# Interface mutations in a minibinder against 5-hydroxyisourate hydrolase

Target, a bacterial 5-hydroxyisourate hydrolase: MTHLTTHVLDSVCGEPAAGIAVTLAAAATPLAHGATDSDGRLALGPDRLEPGEYSLTFRTGDYFAARGTASFHPSVTVTFTVDDSGRHLHVPLLLSPFAYSTYRGS

Starting binder, 79 residues: SAEEYLNLPVKVFERMFALVQQGKDDEAVRFGKAMKAKHPEKLGKFFKALLRMLESDEERGGLTDVERRMIGVVKAVLQ

Backbone model:
């Protein structure tokens, strides 16, 4: 069972944002890479992350470019802390071409 | 502007979420309904998609208490 999941909603069209490339990194070191599925979801990285600081980088500019939509951000990076609890982490993203929002999961 | 219109769902969400964080869930419903009345197709579609996302995430155990209360707020806006 993967420690980290994400879910991306395309707020312009009101649909899951499928096919977004996402990279998980510890500091500057990439740990895992994947793309959101047809439901806009991705489980990424190992079953257990060591405590510390991490980032998810979403290639949102490429997503909009493939759809012919002008956008501002080439990518979105969300940083977060993993504590020693071992609890599952969910990092959602609400995405539009010129704005984004994230909020805490569990 | 065209950029402001494209950003509208995210900006509406951010204000609603901030209100719920402050315990002002009724204000969040009123604001969401007012904005939906101004942009019924765009925000109606967005709120339905947001509700599906939040409910799916709740089934998987991923929501904070504020996020769970957002489910109720979004449902109320959609009524």
């Amino acid at each position: 069972m993967t420690h980290l999941t994400t879910h991306v909603l395309d707020s312009v069209c009101g649909e899951p944002a499928a096919g977004i490339a996402v990279t998980l990194a510890a500091a500057a070191t990439p740990l895992a890479h994947g793309a959101t599925d047809s439901d806009g979801r991705l489980a990424l990285g190992p079953d257990r992350l060591e405590p510390g600081e991490y980032s998810l980088t979403f290639r949102t500019g490429d997503y909009f470019a493939a759809r012919g939509t002008a956008s501002f951000h080439p990518s979105v990076t969300v940083t977060f802390t993993v504590d020693d609890s071992g609890r599952h982490l969910h990092v959602p993203l609400l995405l539009s071409p010129f704005a984004y929002s994230t909020y805490r999961g569990s | 502007s065209a950029e402001e219109y494209l950003n509208l769902p995210v900006k509406v969400f951010e204000r609603m979420f901030a209100l719920v964080q402050q315990g002002k869930d009724d204000e969040a419903v009123r604001f969401g309904k007012a904005m939906k009345a101004k942009h019924p197709e765009k925000l109606g579609k967005f709120f339905k998609a947001l509700l599906r996302m939040l409910e799916s995430d709740e089934e998987r155990g991923g929501l904070t208490d504020v996020e769970r209360r957002m489910i109720g707020v979004v449902k109320a806006v959609l009524q």

The site spanned several target strands and their adjoining loops. Binder helix 1 lay along the target's Pro97 to Tyr103 stretch. Helix 3 crossed the target's hydrophobic Leu9, Pro92 and Leu94 and reached its polar cluster of His7, Arg41 and His90. The following loop and helix 4 met the target's tail, Tyr103 to Ser106.

None of these binders was made or tested; all structures and binding effects were computed.

## N7M/L54Y/D57Y

The N7M/L54Y/D57Y variant showed far poorer predicted binding than the start. Binder Asn7 had hydrogen-bonded to the backbone of target Phe98 and Ala99, and binder Leu54 had rested against target Tyr103. Binder Asp57 had bonded with the target's polar cluster. The variant could not be placed reliably. Losing these polar bonds was a plausible cause, though no single mutation could be blamed.

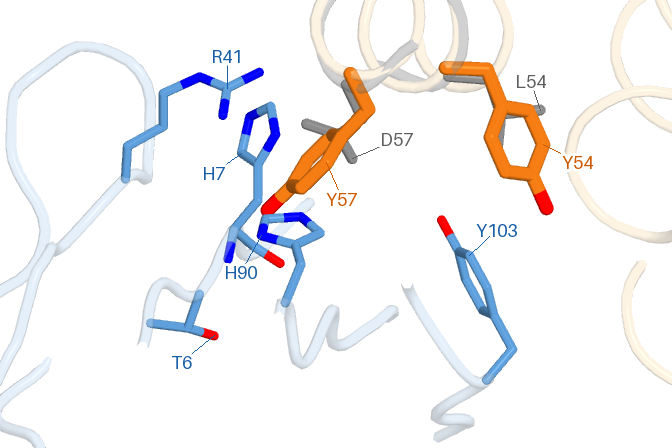
D57Y and L54Y laid onto the earlier pose near target His7, Arg41, His90 and Tyr103, with old side chains gray, new ones orange and target residues blue. In every panel, a dashed line is a polar contact in that particular model; the description keeps to bonds found in a majority of the models.

## K45R/S56E

K45R/S56E did essentially nothing to predicted binding. Binder Lys45 had hydrogen-bonded to the backbone of target Cys13, whereas arginine only grazed that loop. Binder Glu56 replaced serine's hydrogen bond to target Arg41 with a salt bridge, while binder Asp57 lost its bond to target His7. Gains and losses may have cancelled, and the start was retained.

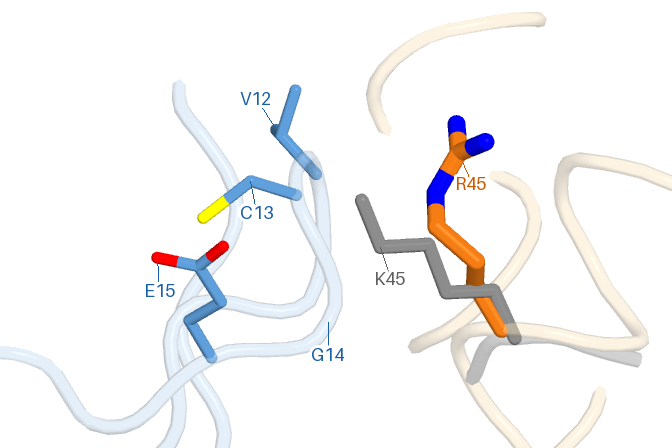
K45R beside target Val12, Cys13, Gly14 and Glu15.

## L6Y/V10G/F46T

Modelled with the target, L6Y/V10G/F46T seemed a weaker binder than the start. Binder Leu6 had contacted target Val12, Pro97 and Phe98, binder Val10 had met target Ala99 and Tyr100, and binder Phe46 had covered target Ser11. No dependable pose emerged. Glycine and threonine offered less hydrophobic surface, and tyrosine may have fitted poorly, but these effects could not be separated.

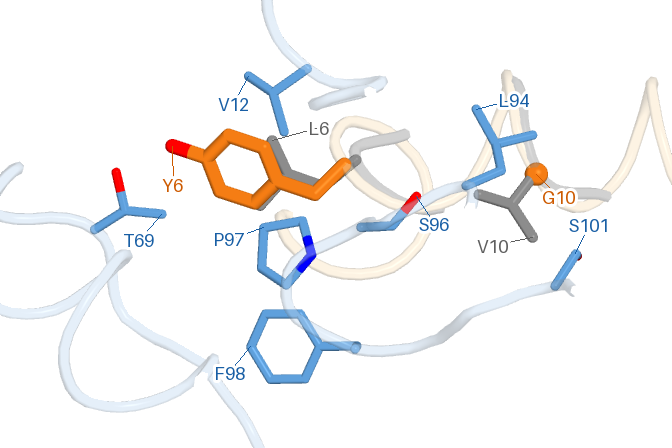
L6Y and V10G near target Val12, Leu94, Pro97 and Phe98.

## E3F

Predicted binding after E3F appeared unchanged, so the mutation was not kept. Binder Phe3 leaned on target Phe98, as glutamate had. An aromatic pair can stack favorably, but this one apparently added little, and binder Leu6 and Asn7 lost their respective contacts with target Pro97 and the Ala99 backbone.

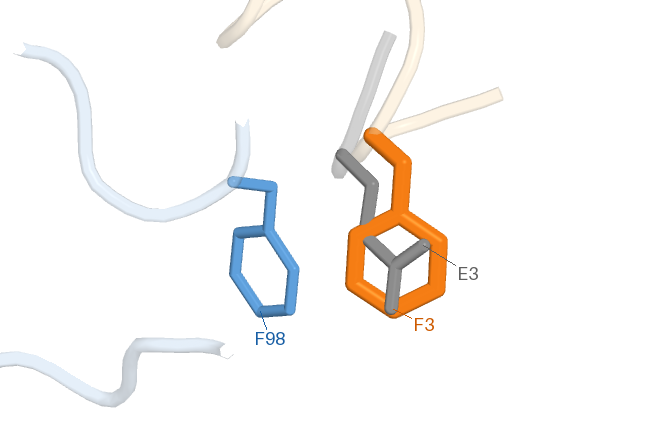
E3F beside target Phe98.

## D57I

D57I was predicted to destabilize binding. Binder Asp57 had hydrogen-bonded to target His7 and His90 and formed a salt bridge with target Arg41. Isoleucine could do neither, and the variant's position on the target was uncertain. This single mutation suggested that the cluster needed a polar partner, probably a carboxylate.

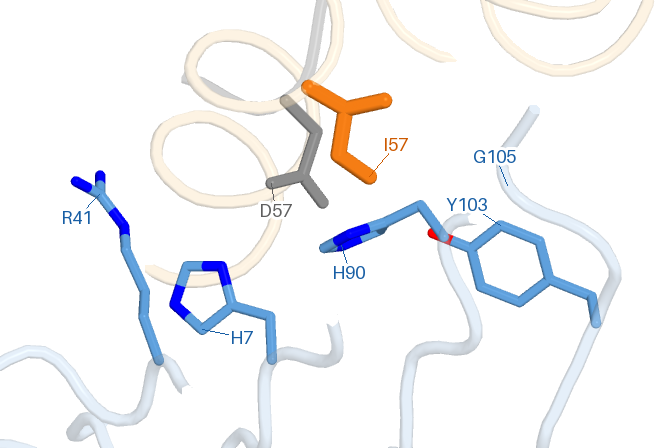
D57I among target His7, Arg41 and His90.

## A49L

The A49L variant showed poorer computed binding than the start. Binder Ala49, on helix 3, had sat against target Leu9 and Gly14. With no trustworthy pose for leucine, the explanation remained an inference: the helix probably passed too close to the target to accommodate a larger side chain.

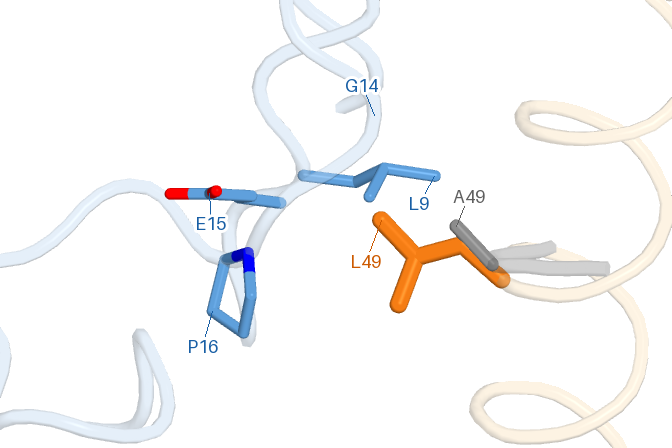
A49L near target Leu9, Gly14, Glu15 and Pro16.

## V10W/F13T/K45L

Relative to the start, V10W/F13T/K45L sharply reduced predicted binding and left no well-defined complex. Binder Val10 had touched target Ala99 and Tyr100, and binder Phe13 had covered target Leu94, Ser101 and Tyr103. Tryptophan may have crowded the first patch while threonine underfilled the second. Binder Leu45 also lacked lysine's means of bonding to the backbone of target Cys13.

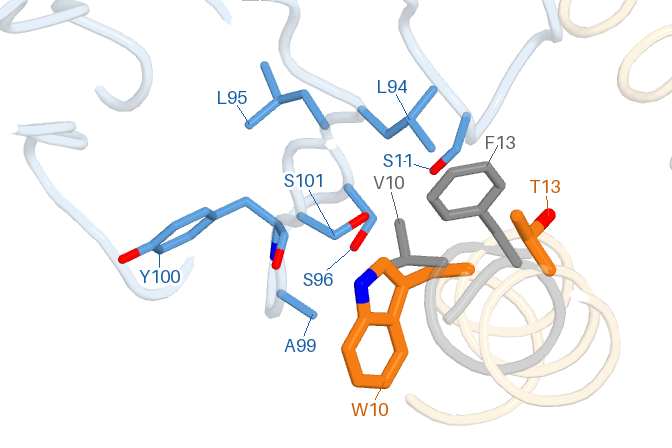
V10W and F13T near target Leu94, Ala99, Tyr100 and Ser101.

## F17L

In the modelled complex, F17L seemed to bind no differently from the start. Leucine on binder helix 1 preserved phenylalanine's contact with target Tyr103, suggesting that an aromatic ring was unnecessary there. Binder Leu50 and Leu54 lost contact with target Leu94 and Tyr103, respectively, at no evident net cost.

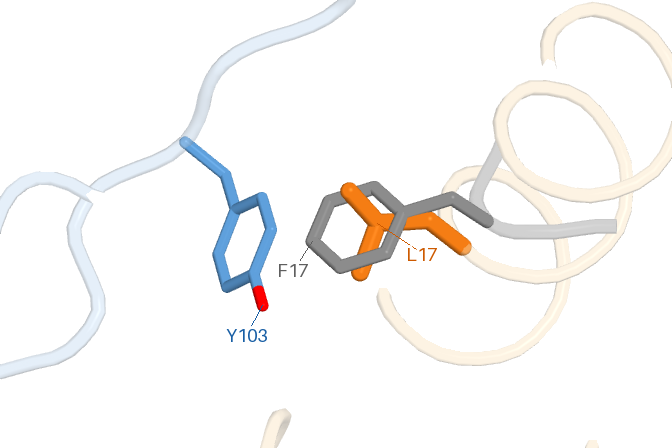
F17L beside target Tyr103.

## S56Q

Binding after S56Q was tentatively predicted to be unchanged. Binder Ser56 had hydrogen-bonded to target Arg41, while the longer glutamine settled against target His7. Together with the earlier glutamate variant, this suggested a position tolerant of different polar side chains. The start remained the best design so far.

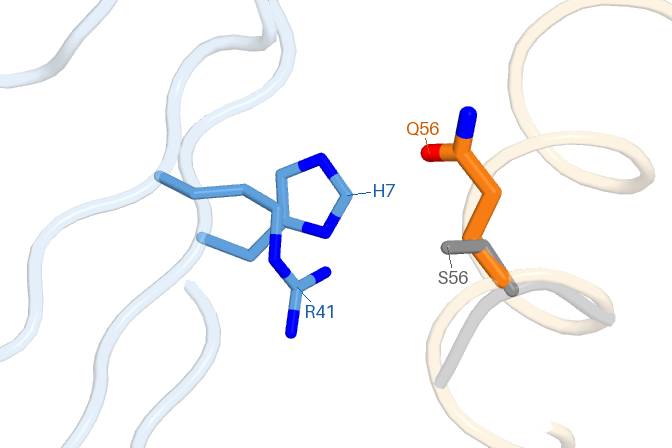
S56Q with target His7 and Arg41.

## E3Y/P9G

The computed verdict on E3Y/P9G was neutral for binding. Binder Tyr3 kept glutamate's contact with target Phe98, again with no apparent reward for a ring. Binder Gly9 gave up proline's contact with target Ser11, which therefore looked dispensable in this combination. Neither mutation was carried forward.

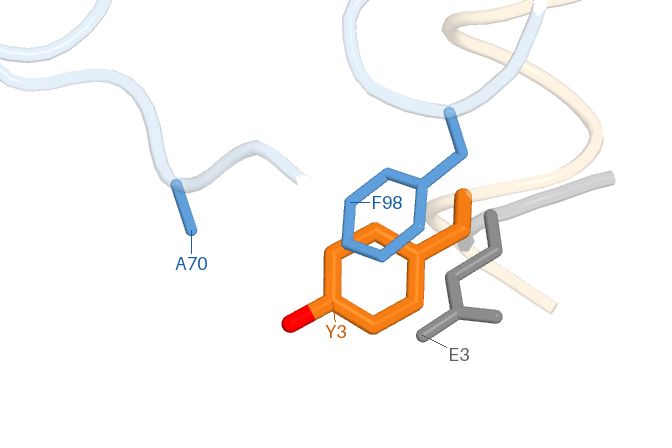
E3Y with target Ala70 and Phe98.

## A49M/M53I

The A49M/M53I variant showed weaker predicted binding than the start, and its pose was unresolved. Binder Met53 had reached across target His7, Leu9, Pro92 and Leu94, a surface that shorter, branched isoleucine might cover poorly. Methionine at binder position 49 added bulk facing target Leu9 and Gly14, as leucine had. Either mutation could have been responsible.

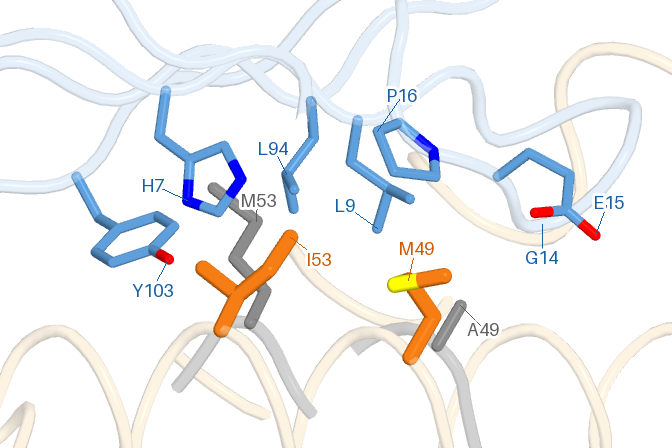
M53I and A49M near target His7, Leu9, Gly14 and Leu94.

## E67P

E67P greatly improved predicted binding and gave a new best design so far. Binder Glu67 had lain against target Tyr103 and Arg104 and hydrogen-bonded to the backbone of target Gly105. Proline kept only the Tyr103 contact, but the preceding loop changed its hold: binder Leu63 met target Gly105, and binder Thr64 bonded to the backbone of target Arg104.

These contacts did not account for so large a gain. Proline restricts the backbone and often suits the first turn of a helix, so it may have steadied the junction between the loop and helix 4.

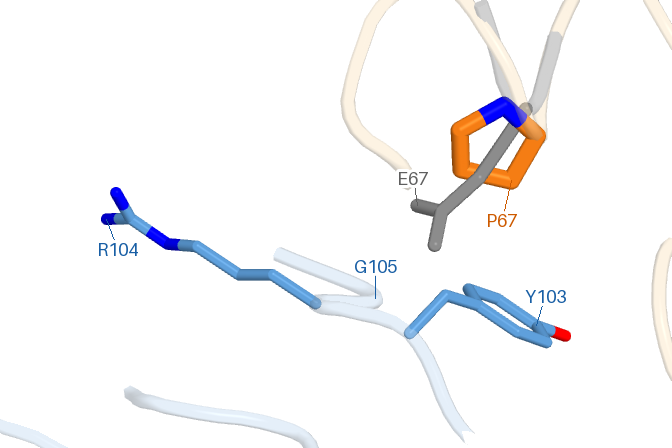
E67P beside target Tyr103, Arg104 and Gly105.

## L6A/E58A/R60E

Modelled on the E67P design, L6A/E58A/R60E seemed to leave binding as it was, and was not kept. Binder Ala6 retained only a trace of leucine's contact with target Val12 and Pro97, and binder position 58 had no persistent partner before or after. Binder Glu60 still lay against target Arg41, without arginine's like charge. That relief may have offset the lost packing, or both may have mattered little.

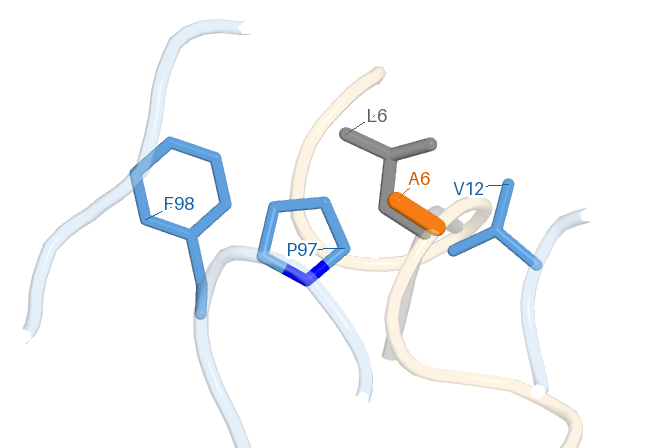
L6A near target Val12, Pro97 and Phe98.

## F13Y/T64D

Predicted binding after F13Y/T64D fell far below that of the E67P design. Binder Tyr13 stayed on target Leu94 and Ser101 but lost phenylalanine's contact with target Tyr103. Binder Asp64 formed salt bridges with target Arg87 and Arg104, while its backbone hydrogen bond moved from target Gly105 to Arg104. Binder Leu63 also left target Gly105.

The new charge pairs were evidently not enough. Burying a hydroxyl near the target's Leu94 or disturbing the hold on its tail could each have explained the loss.

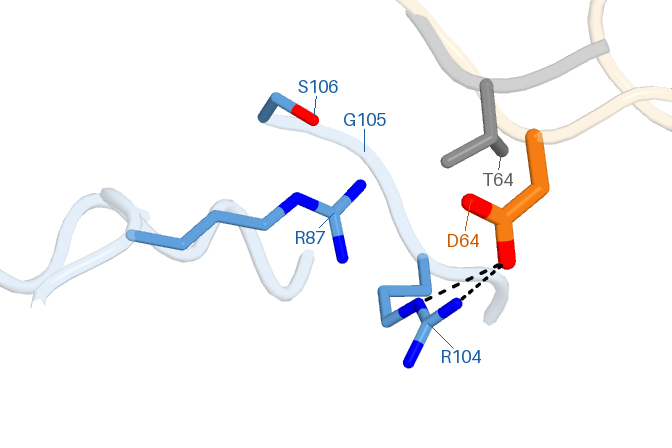
T64D with target Arg87, Arg104, Gly105 and Ser106.

## A49G/G61E

A49G/G61E was predicted to stabilize binding relative to the E67P design, and both mutations were carried forward. Binder Gly61 had made no lasting contact. Glutamate there hydrogen-bonded to target Thr5 and His88, touched target His90 and formed a salt bridge with target Arg41. Binder Gly49 only brushed target Leu9 and Gly14, while binder Arg52 gained a bond to the latter's backbone.

The wider polar network seemed the likelier cause, although removing alanine's methyl group may also have helped helix 3 settle. Neither mutation was tried alone.

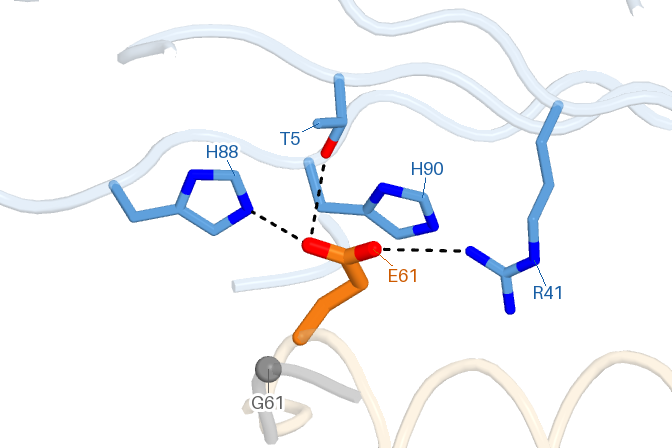
G61E among target Thr5, Arg41, His88 and His90.

## N7S/K42L/T64L

The N7S/K42L/T64L variant showed better predicted binding than the best design so far and was kept. Binder Leu42 rested against target Val12, which lysine had scarcely reached. Binder Leu64 lost threonine's side-chain hydrogen bonds but lay along target Arg104, Gly105 and Ser106, preserving the backbone bond to target Gly105. Binder Ser7 gave up asparagine's bonds to target Ser96 and Ala99. Added nonpolar contact may have outweighed those losses, though each mutation's share was unknown.

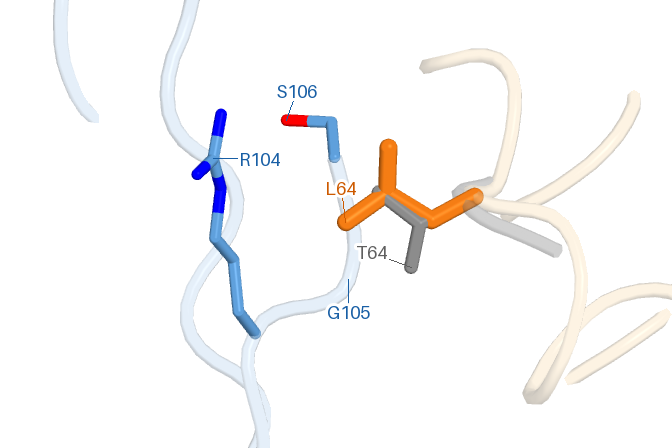
T64L beside target Arg104, Gly105 and Ser106.

## The combined design: N7S/K42L/A49G/G61E/T64L/E67P

This last variant was the best overall, with a confidently modelled interface and far better predicted binding than the start.

Final binder: SAEEYLSLPVKVFERMFALVQQGKDDEAVRFGKAMKAKHPELLGKFFKGLLRMLESDEEREGLLDVPRRMIGVVKAVLQ

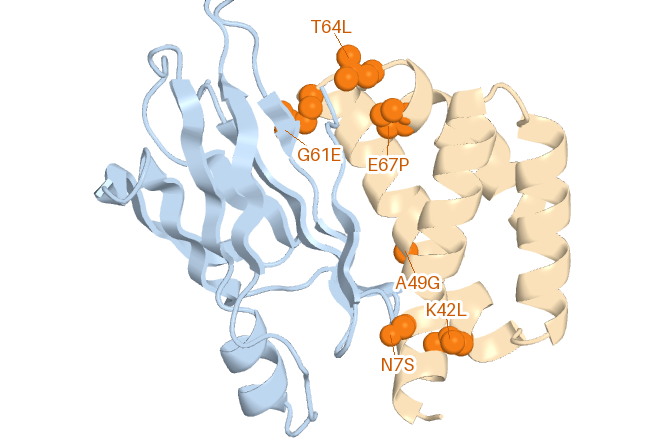
The whole final complex, with the target pale blue, the binder pale orange and side chains that differ from the start as orange spheres.

## What the target wanted from a binder

The predictions favored acidic side chains facing the target's Arg41 and nearby histidines. Binder Asp57 had the most direct support, and binder Glu61 extended the network to target Thr5 and His88. Beside this, the best design kept a hydrophobic center, with binder Phe13, Phe46, Leu50 and Met53 covering the patch around target Leu9 and Leu94, and binder Val10 against target Ala99 and Tyr100. Binder position 49 did best when small, as alanine or glycine.

At the target's tail, the predictions favored binder Pro67, the clearest single gain, with a loop that bonded to the backbone of target Gly105. Leucines at binder positions 42 and 64 were favored as part of a group. Binder positions 3, 17 and 56 tolerated the substitutions tried without benefiting.

The predictions argued against bulk at binder position 49 and against replacing binder Asp57 with a hydrophobic residue. On the less direct evidence of combined mutations, they also discouraged large size changes at binder position 10, hydroxyl-bearing replacements for Phe13, and aspartate at position 64.